Engineer: The target is a bacterial protein containing a thioesterase domain, and the starting design is a 90-residue minibinder.

Target: MKSSSIKLRVRYPETDKMGVVHHTNYFVYFEMGRLEYLRSLGLPYPELEKENTQLAVLEAHCKYKAPARFDDVLVVETWLSGLSYAQMELSYKIWREEASDEDSRGTSPHTATQPRTLLAEGSTTLVCIDDNLKLKRIPDRIRNILPSEDTA

Starting design: SPPHELLLVTIYFTLPTAEGEKDYTVKIYLERDPDDPRGRPAAITVYLDGRLVKVFDITGATDREVARLRAGSAAFIVEFLNEVFRVIEQ

Modelled complex:
């Protein structure tokens, strides 16, 4: 299973007066991860639009585990977790990077796997449609990511 | 037959609270519009642990909000959800 990750730093407009990220912004973070995931597949969203293709959200899930705060560095991990004729499911995890061992030269190969806290996990179900809202088959470029054949 | 509301999107979220996890379901509905086959925003319904707790009337959404919601942008789905979170958070 291939995944894509992006980093972002939480800004004040995303937070309440106590500096805590509003729950609604996690869905924006999912969107950011989704757009970069598609780009990593060679499918930047503007190219899909030029091909008369839209991916509209039908369903979203978010399980909140811990708060994000102003100036946190977040990692948004995105992967394809389901596929049908006209629908796809993307799954997400949002991590907070914790402080690294800068005083101890935190350049070890394990630094990327160490100090992260899982803040939220979720998914989106997207439907592929044209500009007239007619269903379209999910493009083959996406379909070919998941194992499509029995390898037994 | 009379027009029926059309389900646009369902959002599930689970919030940790002092009393345990709370499971919310939010559904955004459109209604039929004879002048636009895509429909217009009609309602948001909110369920907590399977029980309906709130209905918001969103028929007053601006044309810009409607167009962005139809484009499936999470940022504008969030705009309709802001009132939901305000109510359910306190």
């Amino acid at each position: 299973m291939k995944s894509s990750s992006i980093k972002l730093r939480v800004r004040y407009p995303e937070t309440d007066k106590m500096g805590v990220v509003h729950h609604t912004n996690y869905f924006v973070y999912f969107e950011m991860g989704r757009l970069e995931y598609l780009r990593s597949l060679g499918l930047p969203y503007p190219e899909l639009e030029k091909e008369n293709t839209q991916l509209a959200v039908l369903e979203a899930h978010c399980k909140y585990k811990a708060p994000a705060r102003f100036d946190d560095v977040l990692v948004v991990e995105t992967w394809l977790s389901g596929l049908s004729y006209a629908q796809m499911e993307l799954s997400y995890k949002i991590w907070r990077e914790e402080a690294s061992d800068e005083d101890s030269r935190g350049t070890s190969p394990h630094t990327a796997t160490q100090p992260r806290t899982l803040l939220a996990e979720g998914s989106t179900t997207l439907v592929c449609i044209d500009d007239n809202l007619k269903l379209k088959r999910i493009p083959d470029r996406i379909r070919n990511i998941l194992p499509s054949e029995d390898t037994a | 037959s009379p027009p029926h509301e059309l389900l646009l999107v369902t959002i599930y979220f689970t919030l940790p609270t002092a009393e345990g996890e709370k499971d919310y379901t939010v559904k955004i509905y459109l209604e039929r519009d004879p002048d636009d086959p895509r429909g217009r925003p009609a309602a948001i319904t909110v369920y907590l642990d399977g029980r309906l707790v709130k209905v918001f009337d969103i028929t007053g959404a601006t044309d810009r909000e409607v167009a962005r919601l139809r484009a499936g942008s999470a940022a504008f789905i969030v705009e309709f959800l802001n009132e939901v979170f305000r109510v359910i958070e306190q």

Where do they meet?

Analyst: Mainly along a target strand running through Leu58, Ala60, Cys62 and Tyr64. The binder's first strand pairs with it through backbone hydrogen bonds from Thr10, Tyr12 and Thr14. The binder's second helix lies against the target's helical residues His23, Thr24 and Glu31. All structures and binding effects here are predicted by computation, not measured in a laboratory.

Engineer: Each step swaps binder residues in the template, the best design so far. What about glutamate 21 to isoleucine, arginine 38 to tyrosine and phenylalanine 85 to valine?

Analyst: The modelled interaction gets weaker. Ile21, on the second strand, cannot keep the salt bridge to target Lys63, and the smaller Val85 retains target His23 but loses Thr24. New contacts, from loop residue Tyr38 to target Asn132 and from binder Leu81 to target Phe27, apparently don't compensate.

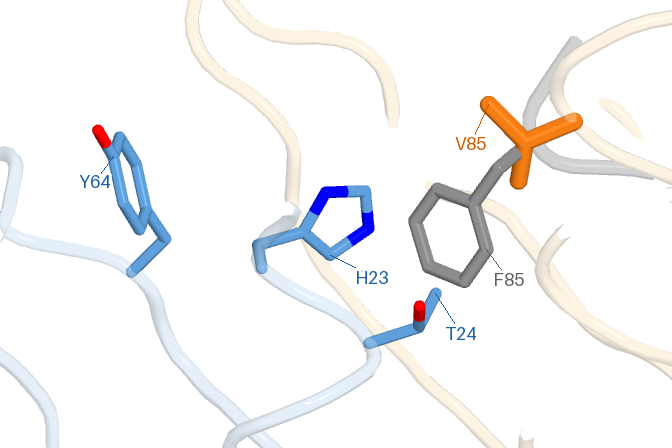
Phenylalanine 85 to valine near target His23, Thr24 and Tyr64, with the old side chain gray, the new one orange and target residues blue. These views use one predicted model apiece and draw its polar contacts as dashes; the text follows the consensus of the predictions, so the two can differ.

Engineer: Valine 9 to isoleucine, tyrosine 12 to threonine and phenylalanine 13 to aspartate?

Analyst: That is a far poorer predicted binder, with no reliable placement on the target. In the template, these strand residues cover target Val57 and Leu58, Glu59 and His61, and Cys62 and Tyr64, respectively. Trading two rings for small polar groups may be the trouble, but the swaps can't be separated.

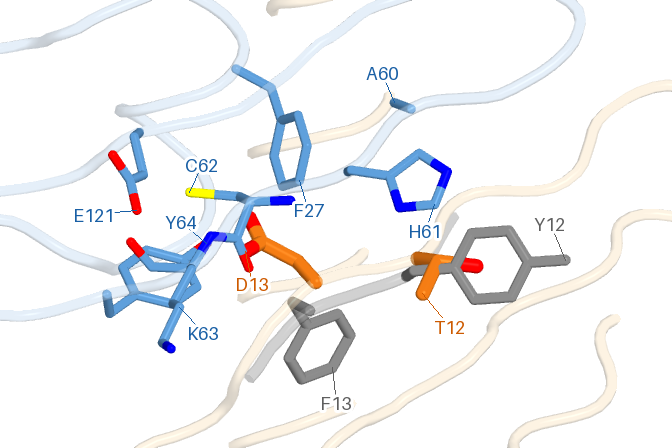
Tyrosine 12 to threonine and phenylalanine 13 to aspartate, overlaid on the earlier pose near target Phe27, His61, Cys62 and Tyr64.

Engineer: Valine 9 to arginine alone?

Analyst: The modelled interaction gets much weaker, and the binder's position becomes uncertain. Valine suits a strand and rests against the target's nonpolar Val57 and Leu58. In this template, a long, charged side chain seems a poor substitute.

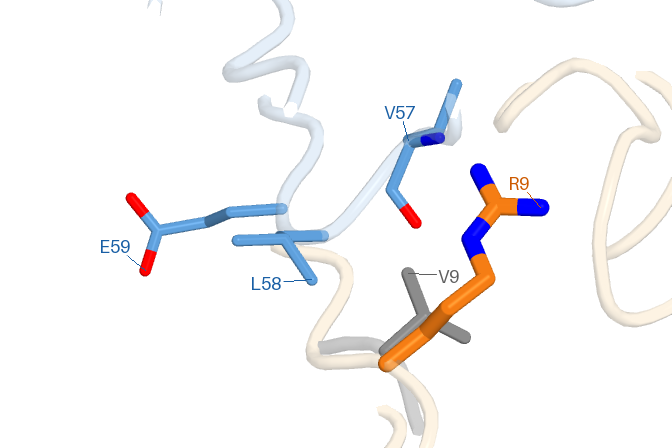
Valine 9 to arginine, overlaid on the earlier pose beside target Val57, Leu58 and Glu59.

Engineer: Valine 9 to tryptophan, alanine 74 to asparagine and alanine 75 to isoleucine?

Analyst: Again a far poorer predicted binder, without a trustworthy pose. In the template's second helix, Ala74 sits against target Glu31 and bonds to it through the backbone, while Ala75 grazes target Val28 and Glu31. All three replacements are larger, so crowding is plausible.

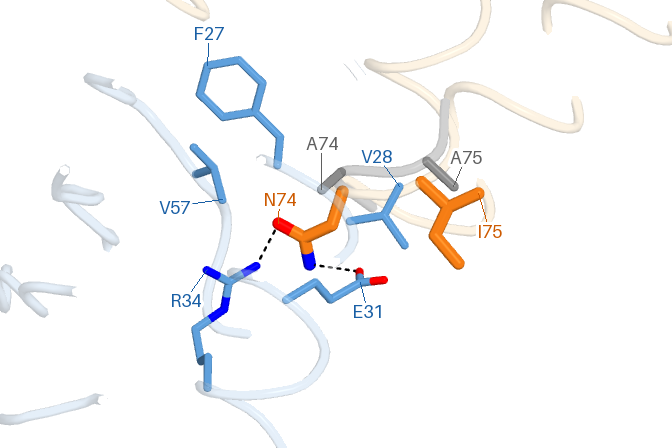
Alanine 74 to asparagine and alanine 75 to isoleucine near target Val28, Glu31 and Arg34.

Engineer: Asparagine 82 to tyrosine?

Analyst: The modelled interaction is essentially unchanged, so the template stays. This helix position gives up a hydrogen bond to target Thr24, while the tyrosine touches target His22 and hydrogen-bonds to Asn25. It looks like an even trade.

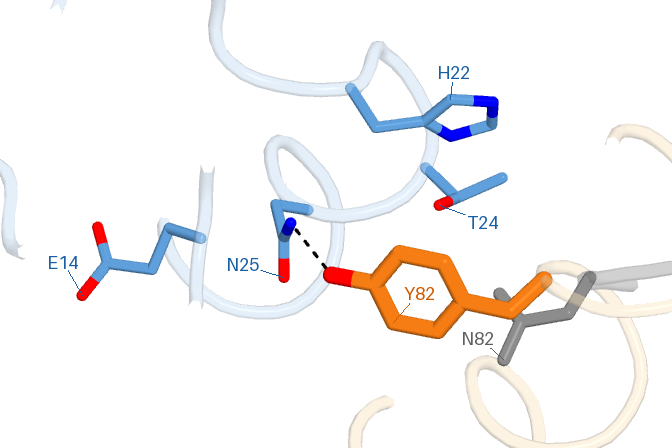
Asparagine 82 to tyrosine among target His22, Thr24 and Asn25.

Engineer: Valine 9 to phenylalanine?

Analyst: It makes a poorer predicted binder. The ring keeps target Leu58 but loses Val57, suggesting that fit matters here more than extra hydrophobic surface.

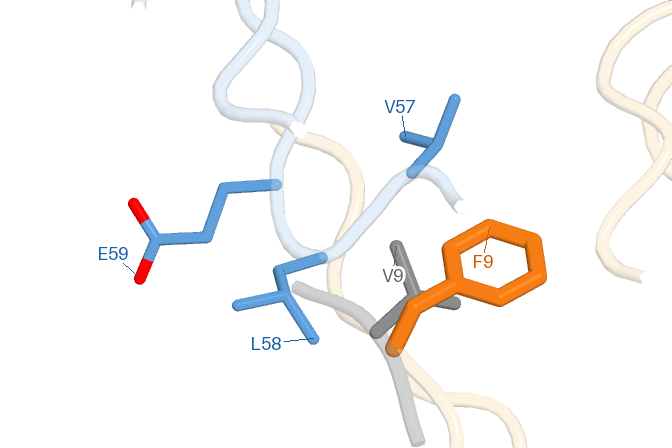
Valine 9 to phenylalanine beside target Val57, Leu58 and Glu59.

Engineer: Valine 78 to alanine?

Analyst: The modelled interaction gets stronger, and this becomes the template. Valine leans on target Thr24, whereas alanine has no consistent partner here, so contacts don't explain the gain. Alanine favors helices more than valine does, and its smaller size may let the helix settle better.

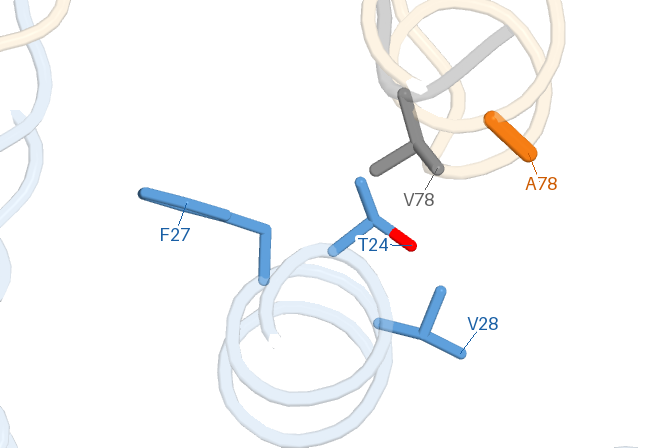
Valine 78 to alanine near target Thr24, Phe27 and Val28.

Engineer: Phenylalanine 13 to leucine, proline 16 to alanine and leucine 81 to isoleucine?

Analyst: Together they give a poorer predicted binder. Leu13 keeps target Tyr64 but exchanges Cys62 for Phe27, and Ala16 only brushes the Tyr64 ring that proline rests on. Ile81 makes fuller contact with target Thr24, which perhaps cannot offset a looser fit along the strand.

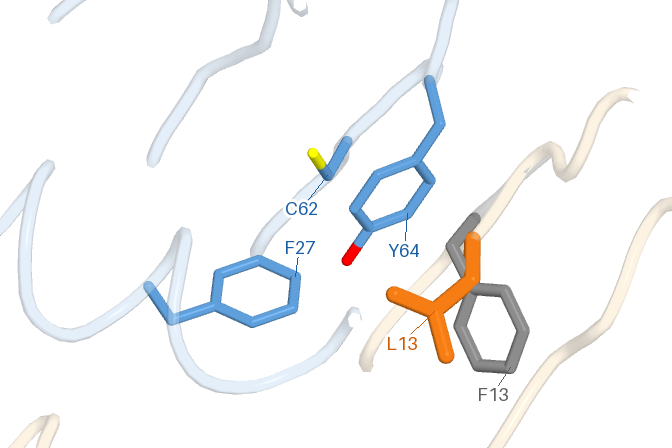
Phenylalanine 13 to leucine near target Phe27, Cys62 and Tyr64.

Engineer: Leucine 81 to histidine?

Analyst: The modelled interaction weakens. Leucine only skims target Thr24, while histidine presses against both Thr24 and Phe27, and binder Asn82 loses its hydrogen bond to Thr24. A polar ring may be poorly suited to burial beside the target's phenylalanine.

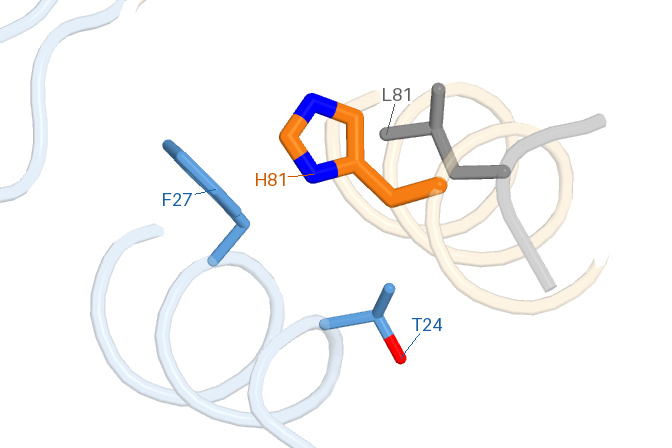
Leucine 81 to histidine beside target Thr24 and Phe27.

Engineer: Phenylalanine 13 to tryptophan?

Analyst: This is a poorer predicted binder. The larger ring keeps target Cys62 and reaches His23 and Thr24, but leaves Tyr64, and binder Leu81 gains contact with Thr24. Phenylalanine may be the right size to span Cys62 and Tyr64, which neither leucine nor tryptophan does.

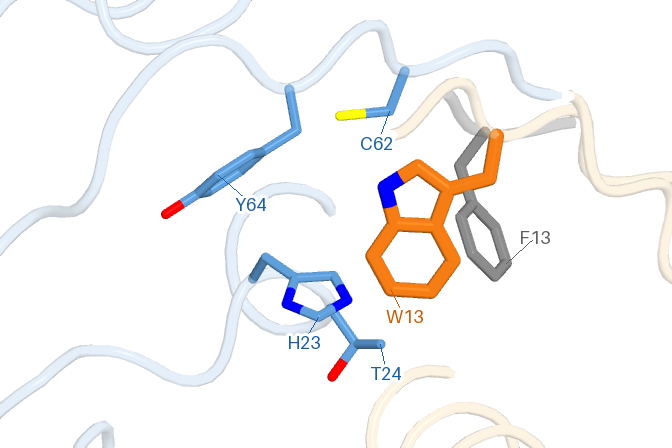
Phenylalanine 13 to tryptophan among target His23, Thr24, Cys62 and Tyr64.

Engineer: Tyrosine 12 to phenylalanine, proline 16 to asparagine and glutamate 21 to valine?

Analyst: The modelled interaction weakens sharply. Phe12 preserves tyrosine's contacts, but Asn16 replaces packing against target Tyr64 with a bond to its backbone, and Val21 forfeits the salt bridge to target Lys63. Binder Phe13 also shifts from target Cys62 toward His23, Thr24 and Phe27. These rearrangements could add up.

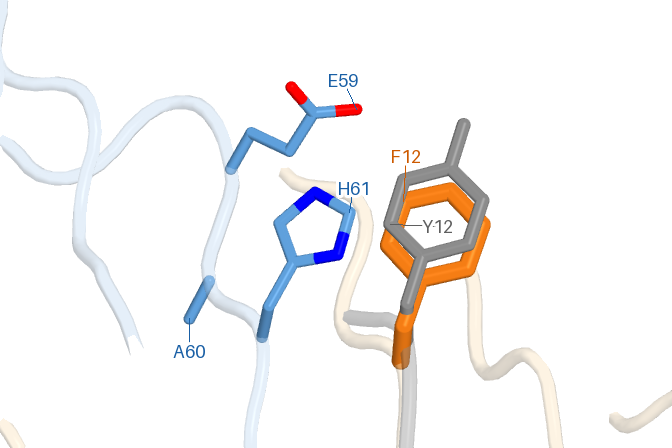
Tyrosine 12 to phenylalanine beside target Glu59, Ala60 and His61.

Engineer: Tyrosine 12 to phenylalanine again, with threonine 14 to serine and phenylalanine 85 to leucine?

Analyst: The result is a much poorer predicted binder. Phe12 now loses target Glu59. Ser14 loses both the backbone bond to target Tyr64 and contact with Lys63, and binder Glu21's salt bridge disappears too. Leu85 leaves target His23 and scarcely reaches Thr24. Strand and helix both seem to loosen, despite new contacts from binder Leu81 and Asn82.

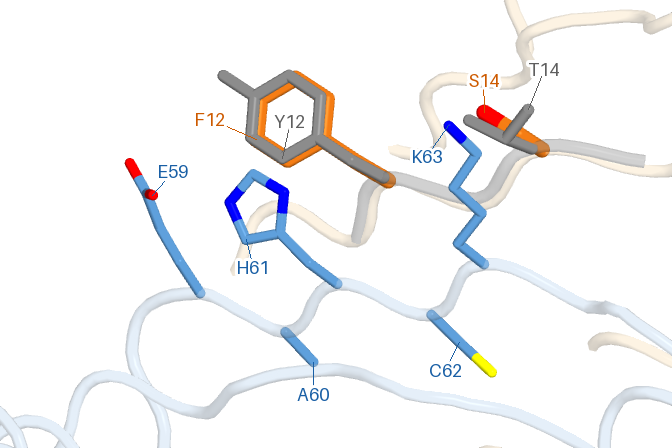
Tyrosine 12 to phenylalanine and threonine 14 to serine along target Glu59 through Lys63.

Engineer: Tyrosine 12 to methionine, proline 16 to methionine and arginine 38 to tyrosine?

Analyst: Here the modelled interaction is far weaker. Met12 keeps the backbone pairing and target His61 but loses Glu59. Met16 moves from target Tyr64 to Lys65, and Tyr38 adds target Asn132 to its Leu133 contact. Losing proline's rigid fit may contribute, though these modest shifts don't clearly explain so large a drop.

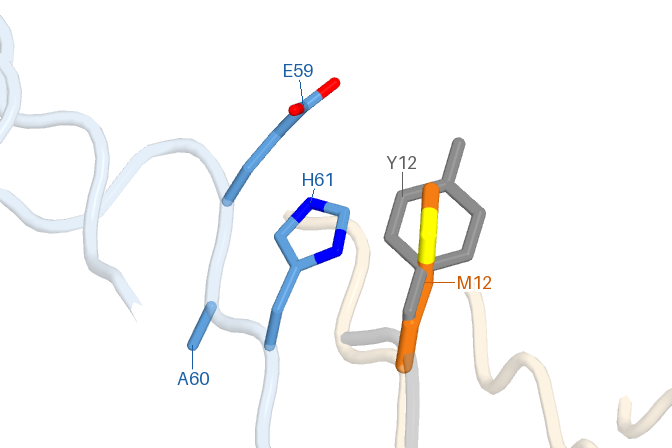
Tyrosine 12 to methionine beside target Glu59, Ala60 and His61.

Engineer: Valine 9 to arginine, tyrosine 12 to arginine and arginine 38 to glutamate?

Analyst: This is a better predicted binder, and all three swaps enter the template. Arg9 hydrogen-bonds to target Val57's backbone and retains Leu58. Arg12 keeps the strand pairing and target His61, though not Glu59. Glu38 lets go of target Leu133, and binder Asn82 loses its bond to target Thr24. Meanwhile, in the binder's first helix, Arg70 takes up Leu133 and Ala71 pairs with Val57's backbone, which may be the gain. Arg9 alone fares badly in the starting design, so its effect appears to depend on its surroundings.

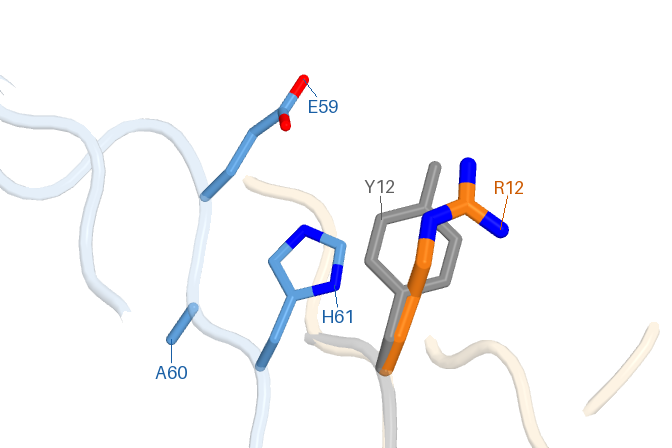
Tyrosine 12 to arginine beside target Glu59, Ala60 and His61.

Engineer: Lysine 22 to arginine, isoleucine 28 to valine and phenylalanine 80 to asparagine?

Analyst: The modelled interaction strengthens, so these are carried forward. The first two lie on the second strand and the third on the second helix. None holds a lasting target contact before or after, so any explanation is indirect, perhaps involving the binder's own fold.

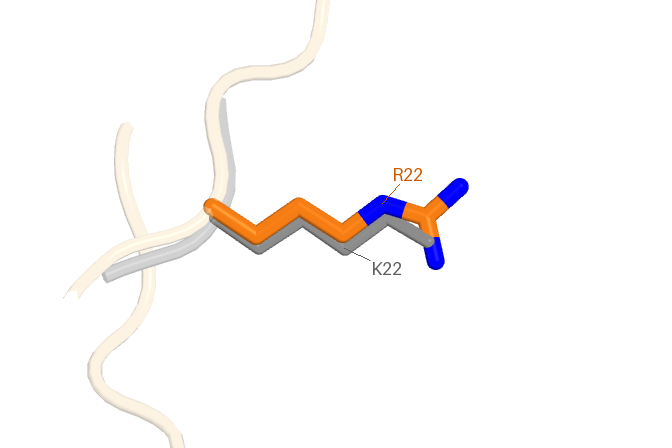
Lysine 22 to arginine, with no target residue close enough to draw.

Engineer: Leucine 8 to tryptophan, alanine 71 to tyrosine and phenylalanine 85 to tryptophan?

Analyst: That gives a far poorer predicted binder, with no dependable docked arrangement. In the template, Leu8 lightly touches target Val57 and Leu58, Ala71 nestles against target Ala56 while pairing with Val57, and Phe85 covers target His23, Thr24 and Tyr64. Larger rings may not fit, though no single swap can be blamed.

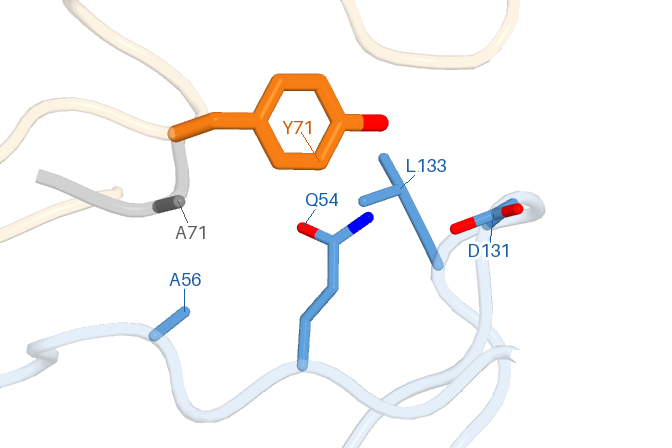
Alanine 71 to tyrosine near target Gln54, Ala56, Asp131 and Leu133.

Engineer: Arginine 9 back to valine, glycine 72 to alanine and asparagine 82 to histidine?

Analyst: The modelled interaction gets weaker. Val9 touches target Val57 and Leu58 but lacks arginine's hydrogen bond. Loop residue Ala72 gains target Arg34, Tyr45 and Leu55, while His82, like asparagine, only grazes target Thr24. Binder Ala67 replaces Arg70 against target Leu133, and Ala71's pairing with Val57 vanishes. That pairing may be worth more than the new contacts.

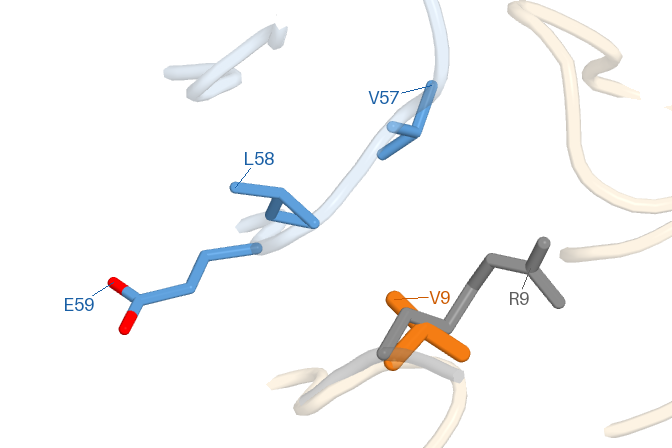
Arginine 9 to valine beside target Val57, Leu58 and Glu59.

Engineer: Which design is best overall?

Analyst: The template carrying Arg9, Arg12, Arg22, Val28, Glu38, Ala78 and Asn80. It is a far better predicted binder than the start, with a confidently modelled interface.

Its sequence: SPPHELLLRTIRFTLPTAEGERDYTVKVYLERDPDDPEGRPAAITVYLDGRLVKVFDITGATDREVARLRAGSAAFIAENLNEVFRVIEQ

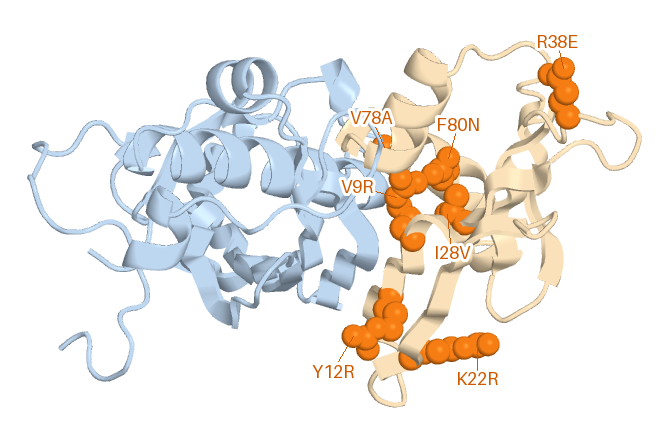
The final complex, with the target pale blue, the binder pale orange and side chains differing from the start as orange spheres.

Engineer: So what does this target want from a binder?

Analyst: The predictions favor a strand whose positions 10, 12 and 14 pair with the target backbone from Leu58 to Tyr64. Along it, keep nonpolar Ile11 against target Phe27 and Ala60, Phe13 across target Cys62 and Tyr64, and Leu15 and Pro16 against Tyr64. Thr14 and acidic Glu21 engage target Lys63. Arginine is favored at 9 and 12 in combination with Glu38, where binder Ala71 also pairs with target Val57 and Arg70 meets target Leu133.

On the helical side, they favor small residues at 71, 74 and 78, with Ala78 resting on target Thr24 in the final model. Nonpolar Ile77 and Leu81 meet target Phe27, and Phe85 covers target His23, Thr24 and Tyr64. Position 82 tolerates asparagine or tyrosine, at least in the starting design.

The clearest things to avoid are phenylalanine at 9, tryptophan at 13 and histidine at 81. Combinations that enlarge the close-fitting alanines, replace Pro16 or Phe85, or break the salt bridge to target Lys63 also give poorer predicted binders, though their individual costs remain unresolved.